Changing a minibinder against an inhibitor I9 domain

The target, an inhibitor I9 domain-containing protein from Dacrymycetaceae: MSSQKFLVLVDKSATQAQMDQTASDIESKGGKIVDTWTSALKGFSVEISPEDLKGLQSLQGSNNFISTIEPDGEVRIN

The starting 74-residue binder: SRREEIEKLIRYLERALESGDEEAMKRAIEIVKELLKRSNSSLARIAVRFVDTTDDNYESIEAALQVLRYMLRR

Predicted structure:
């Protein structure tokens, strides 16, 4: 089964504890965190199966620190 | 090459950040925005939005660096 890569962006005001909670939430929905950003941009690059995608997207309603969840688009120059 | 262009921009942004020169930082920010606007990457679009909505040159350069470094890893 192929997984898809998504970006889970977190508000820049989030604390490390809030980042840790968000990572736990992502994993509880079946997401695999492959990158984390903690400076000016905060968030995660997440691999997830199509079956789990709805669960991941629901975090935007239940986690107040997530600002956006969107597909990781391809960079043309790769 | 595109990879070399990204690497040069990273060094350019790092030097601008180290200088603390507001005008050098503003010039670097505008240059990197143009590269990011040409990208088809969701993260590049997010970085441009961040830069356009943030009044802090240090935060803008840091966000751009985060995105450029991510692009090199891919």

The site spans target strands, including L7, L9, D35, W37 and E70, and loops, including K12, T38 to L41 and D72 to V75. The binder faces it mainly with helices 3 and 4. All structures and binding outcomes here come from computation, not measurement. Each mutant is built on the incumbent, the best design so far. Residues are the binder's unless marked as the target's.

Should R45F/Q66N go into an affinity-maturation round? No; it is predicted to undermine binding severely. R45 forms a salt bridge with target E70, and Q66 hydrogen-bonds to the target's S39–L41 loop. Phenylalanine lacks the charge and asparagine may fall short, but the mutant cannot be placed reliably, so its contacts are unknown.

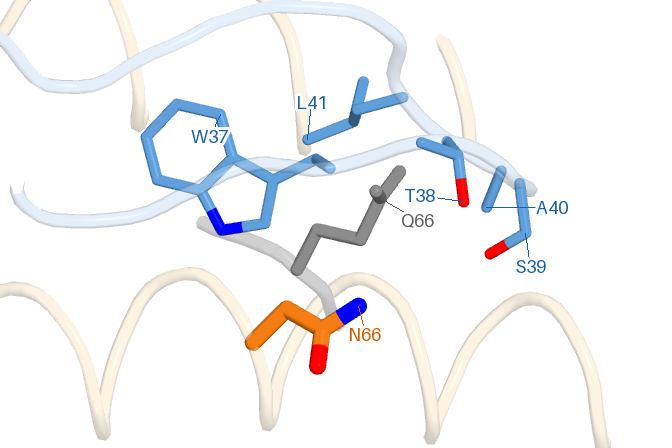
Q66N beside target W37 to L41, with the old side chain gray, the new one orange and target residues blue. Dashes in these pictures mark polar contacts in a single prediction; the text follows the consensus of the predictions, so the two can differ.

Does binding survive L43V/A63N intact? No, predicted binding weakens sharply, and no dependable complex emerges. L43 on helix 3 rests against target L7 and W37, and A63 on helix 4 against target L41. A shorter valine and a polar asparagine may both suit this greasy patch poorly.

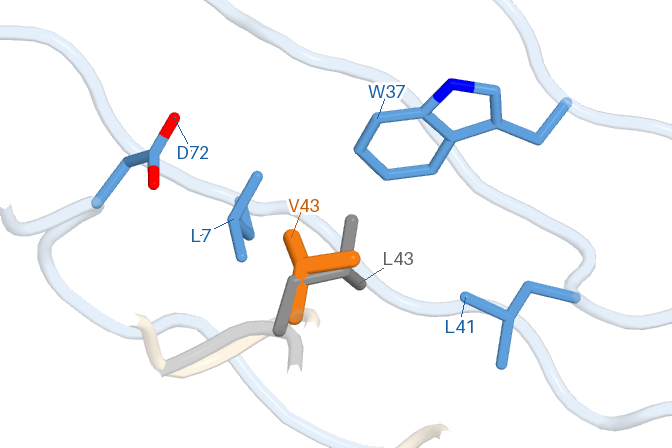
L43V with target L7, W37, L41 and D72.

Does the R2Y/F50L mutant outperform the incumbent at binding? No, it is predicted to underperform badly. R2 on helix 1 has no lasting target contact here, whereas F50 covers target K12, A40 and L41. Losing that ring is the likelier cause, though the mutant's placement is too uncertain to tell.

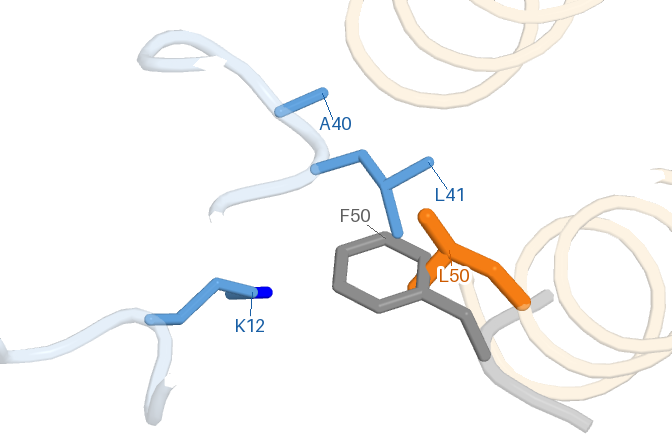
F50L with target K12, A40 and L41.

Quick question: does F50P/E59Y make the binder bind better? No, modelled binding is worse. Proline, a poor fit within helices, gives up the contacts of F50. Y59 loses the salt bridge to target K12 but lies against target K12 and A40 and hydrogen-bonds to the latter's backbone, perhaps compensating in part.

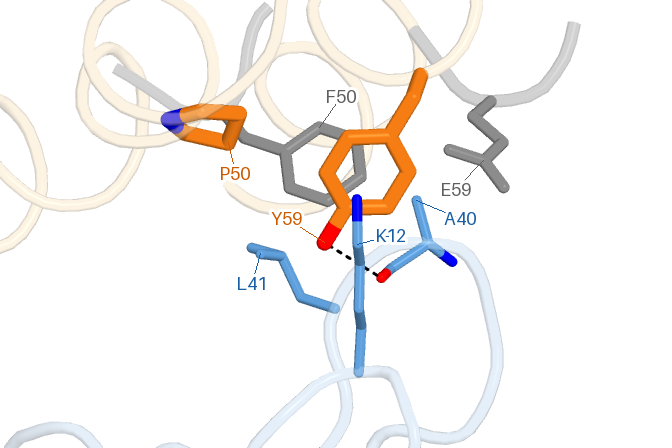
F50P and E59Y with target K12, A40 and L41.

Does E62K/R73Y confer improved recognition of the target? No, predicted recognition worsens. On helix 4, K62 only grazes target S39 and A40, and Y73 loses the salt bridge to target D35. The hydrogen bonds from both E62 and Q66 to target S39 disappear, so the cost may be shared among several polar links.

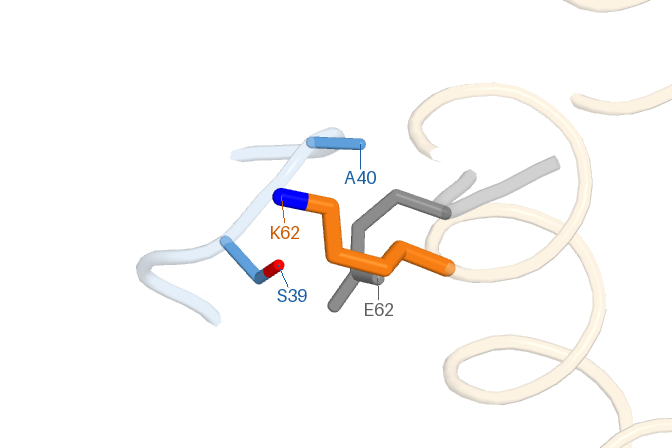
E62K with target S39 and A40.

Should D21E/Q66E go into an affinity-maturation round? No; it is expected to undermine binding. Loop position 21 stays clear of the target. E66 still bonds to the target loop's backbone but loses the bond to the side chain of target S39, and E62 loosens its contact. Glutamine can both donate and accept hydrogen bonds, which may suit this loop better than a charged acceptor.

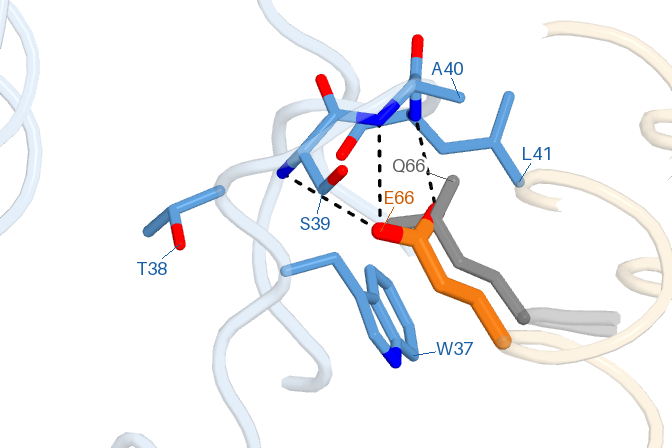
Q66E with target W37 to L41.

Does binding survive R73K/R74Q intact? Yes, and the prediction improves, making this the new incumbent. K73 keeps the salt bridge to target D35. The terminal R74 also pairs with that aspartate but sits near the positive target K5; Q74 instead hydrogen-bonds to that lysine. Relief of charge repulsion is a plausible explanation.

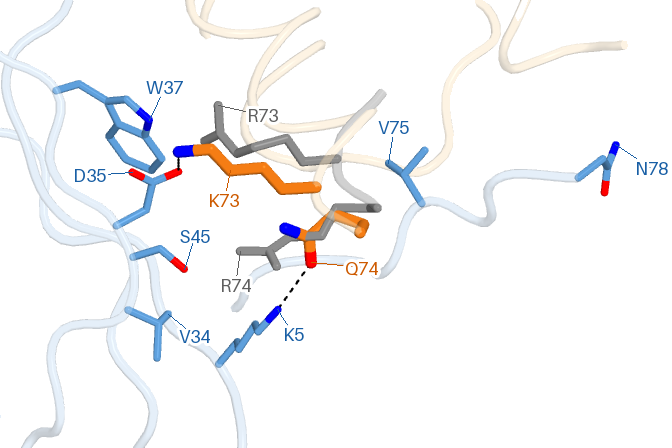
R73K and R74Q with target residues including K5, D35 and W37.

Does the I46V/R49S mutant outperform the incumbent? No, it underperforms in the prediction. On helix 3, V46 still meets target L9 but is one carbon smaller, and S49 loses arginine's faint contact with target E70. Thinner packing or the loss of a positive charge near that glutamate could be responsible.

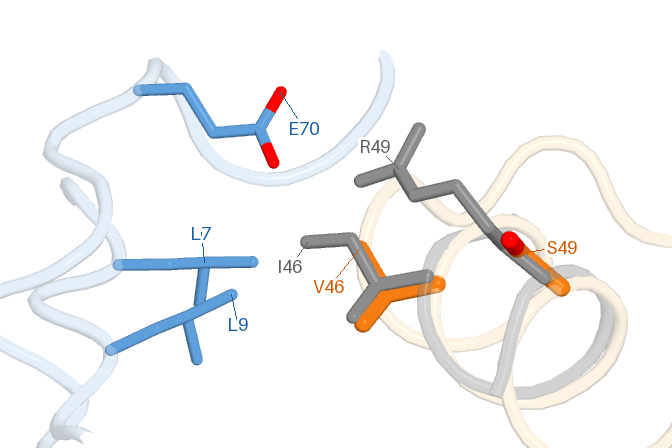
I46V and R49S with target L7, L9 and E70.

Does N40R/V67A make the binder bind better? Yes, computed binding goes up, and both changes join the incumbent. N40, in a loop, only brushes target G73 and E74, while the longer, positive R40 forms a salt bridge with target E74. A67 gives up a marginal contact with target L41, which L43 now reaches. The new charge pair probably helps, though neither change is tested alone.

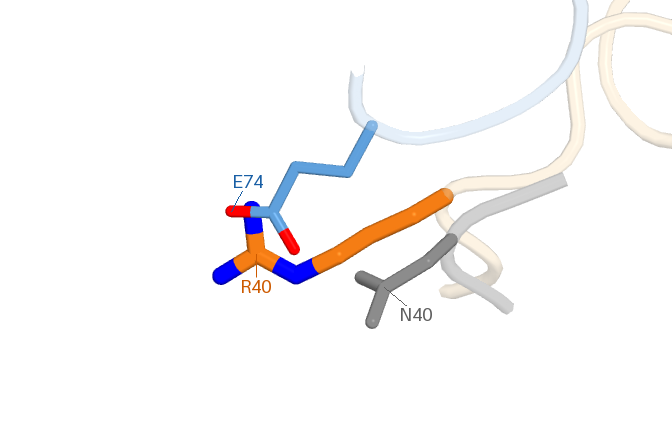
N40R with target E74.

Does L43D/E59K confer improved recognition? No, predicted recognition worsens greatly, with no trustworthy arrangement of the pair. Aspartate would bring charge among target L7, W37 and L41, and K59 would replace attraction to target K12 with repulsion. Either could be damaging.

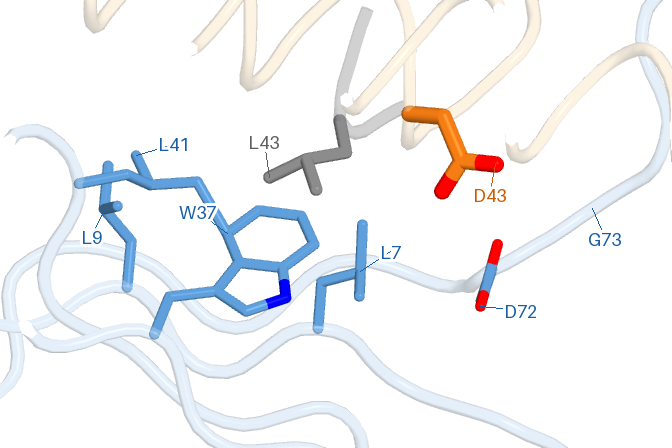
L43D with target residues including L7, W37 and L41.

Should F50L/E62L go into an affinity-maturation round? No; the predicted loss of binding is large. L50 keeps contact with target A40 and L41 but misses target K12, and Q66 loses its bond to target S39. Position 62 makes only faint contact before and after. Both mutants with F50L fare very poorly, suggesting that leucine cannot stand in for the broad ring.

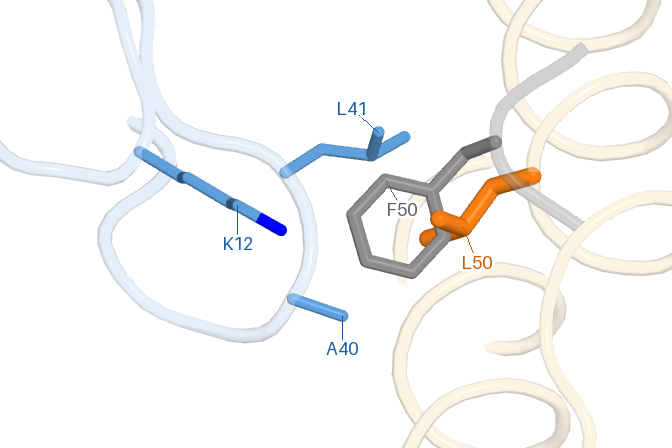
F50L with target K12, A40 and L41.

Does binding survive Q66E/Y70H intact? No, it is predicted to weaken drastically. E66 loses bonds to the target's S39 side chain and A40 backbone. On helix 4, the smaller H70 retains target W37 and the hydrogen bond to target D72, but loses tyrosine's contact with target L7 and its bond to target S45. The two losses may compound.

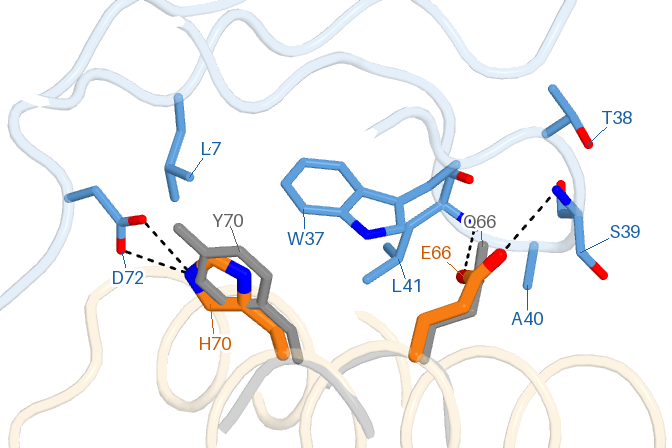
Q66E and Y70H with target residues including L7, W37, S39 and D72.

Does the L43D/E62V mutant outperform the incumbent? No, its predicted binding falls far short, and its position on the target is unresolved. E62 has little contact to lose in this incumbent, so suspicion falls again on replacing L43 with a charge against target L7, W37 and L41.

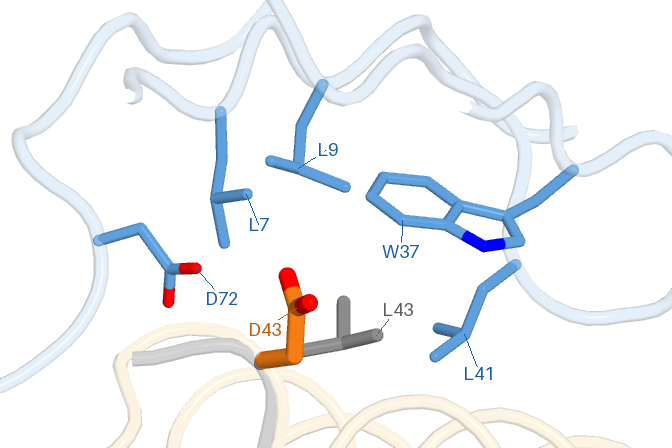
L43D, laid onto the earlier design's pose, with target residues including L7, W37 and L41.

Does E62V/Y70F make the binder bind better? No, it is expected to bind worse. V62 touches target A40, and F70 still lies against target W37. Without the hydroxyl, however, the hydrogen bonds to target S45 and D72 vanish, and Q74 also loses its bond to target K5. Tyrosine seems to offer more than its ring.

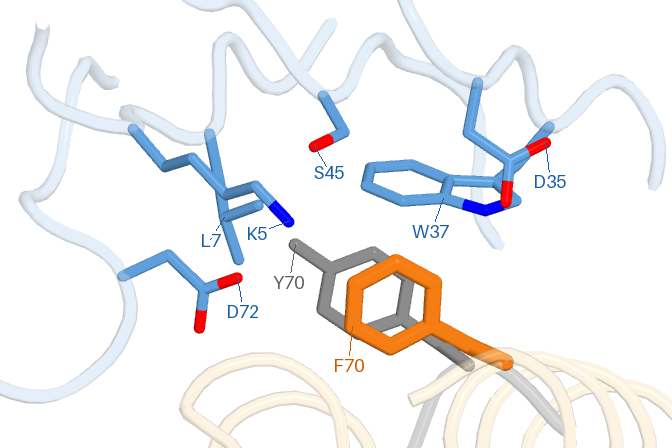
Y70F with target residues including W37, S45 and D72.

Does I46V/Q74L confer improved recognition? No, modelled recognition worsens. V46 touches target L9 and now L41, while L74 trades the hydrogen bond with target K5 for contact with target E74. Losing that bond may matter, but I46V has now appeared in two weaker mutants, and its contacts do not show why.

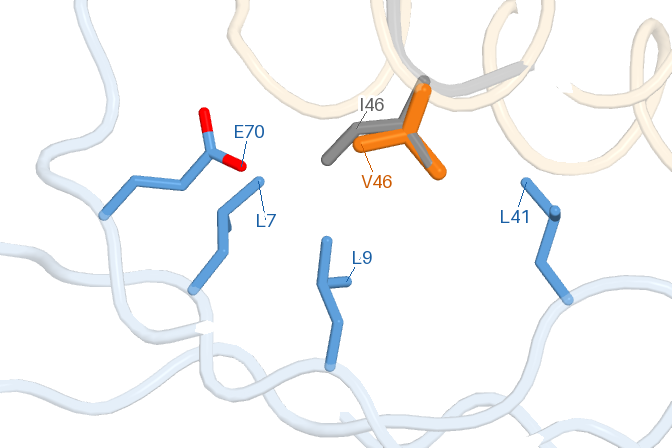
I46V with target L7, L9, L41 and E70.

Should L43M/T53E go into an affinity-maturation round? Yes; it is predicted to boost binding and becomes the incumbent. M43 keeps target L7 and W37 but drops target L41, and position 53 on helix 3 has no lasting contact either way. Flexible, nonpolar methionine may fit the patch better, but the contacts do not explain the gain.

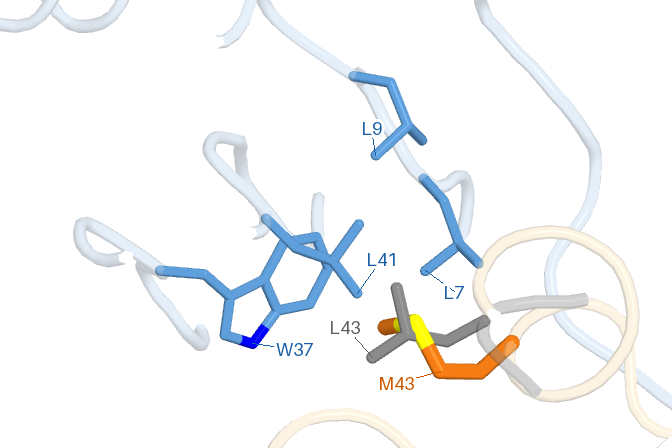
L43M with target L7, L9, W37 and L41.

Does binding survive E59D/Y70M intact? No, computed binding weakens greatly. The shorter D59 touches target A40 but loses the salt bridge to target K12. M70 retains only target W37, forfeiting tyrosine's hydrogen bonds, and Q66 loses its bond to the backbone of target A40. Helix 4 appears to lose anchors at both ends.

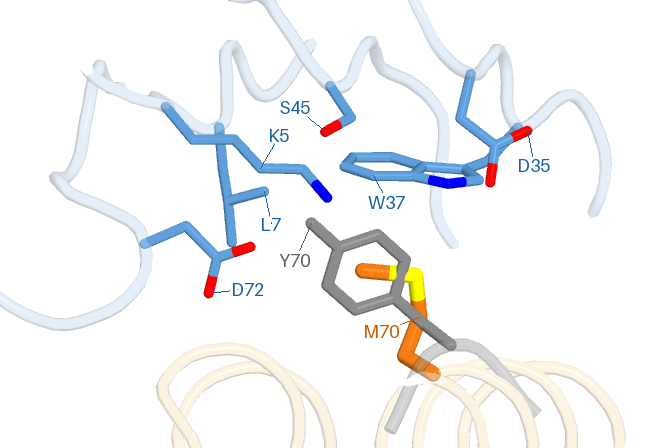
Y70M with target residues including L7, W37, S45 and D72.

The best design overall carries N40R/L43M/T53E/V67A/R73K/R74Q and is predicted to bind far better than the start, with a confidently modelled interface: SRREEIEKLIRYLERALESGDEEAMKRAIEIVKELLKRSRSSMARIAVRFVDETDDNYESIEAALQALRYMLKQ

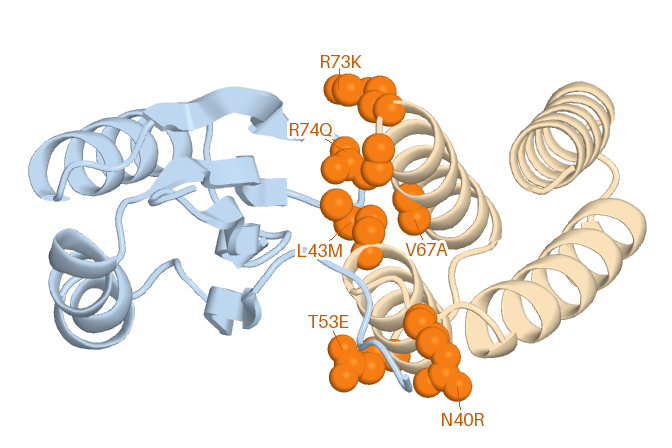
The final complex, target pale blue and binder pale orange, with side chains that differ from the start as orange spheres.

What does this target want from a binder? The predictions favor a nonpolar center: methionine or leucine at 43 against target L7 and W37, isoleucine at 46 against target L9, phenylalanine at 50 across target K12, A40 and L41, and alanine at 63 beside target L41. Around it they favor hydrogen bonds, from S42 to the backbone of target P71 and G73, Q66 and E62 to the target's S39–L41 loop, and Y70 to target S45 and D72.

At the rim, the favored charges complement the target's: R40 and R2 near target E74, R45 and R49 at target E70, E59 at target K12, and K73 at target D35. Neutral glutamine is favored at 74, although its bond to target K5 is absent from the final model. The predictions argue against charge at 43, smaller side chains in the center, replacing Q66 or Y70, and positive charge beside the target's lysines. Because every mutant pairs two changes, these preferences remain inferences.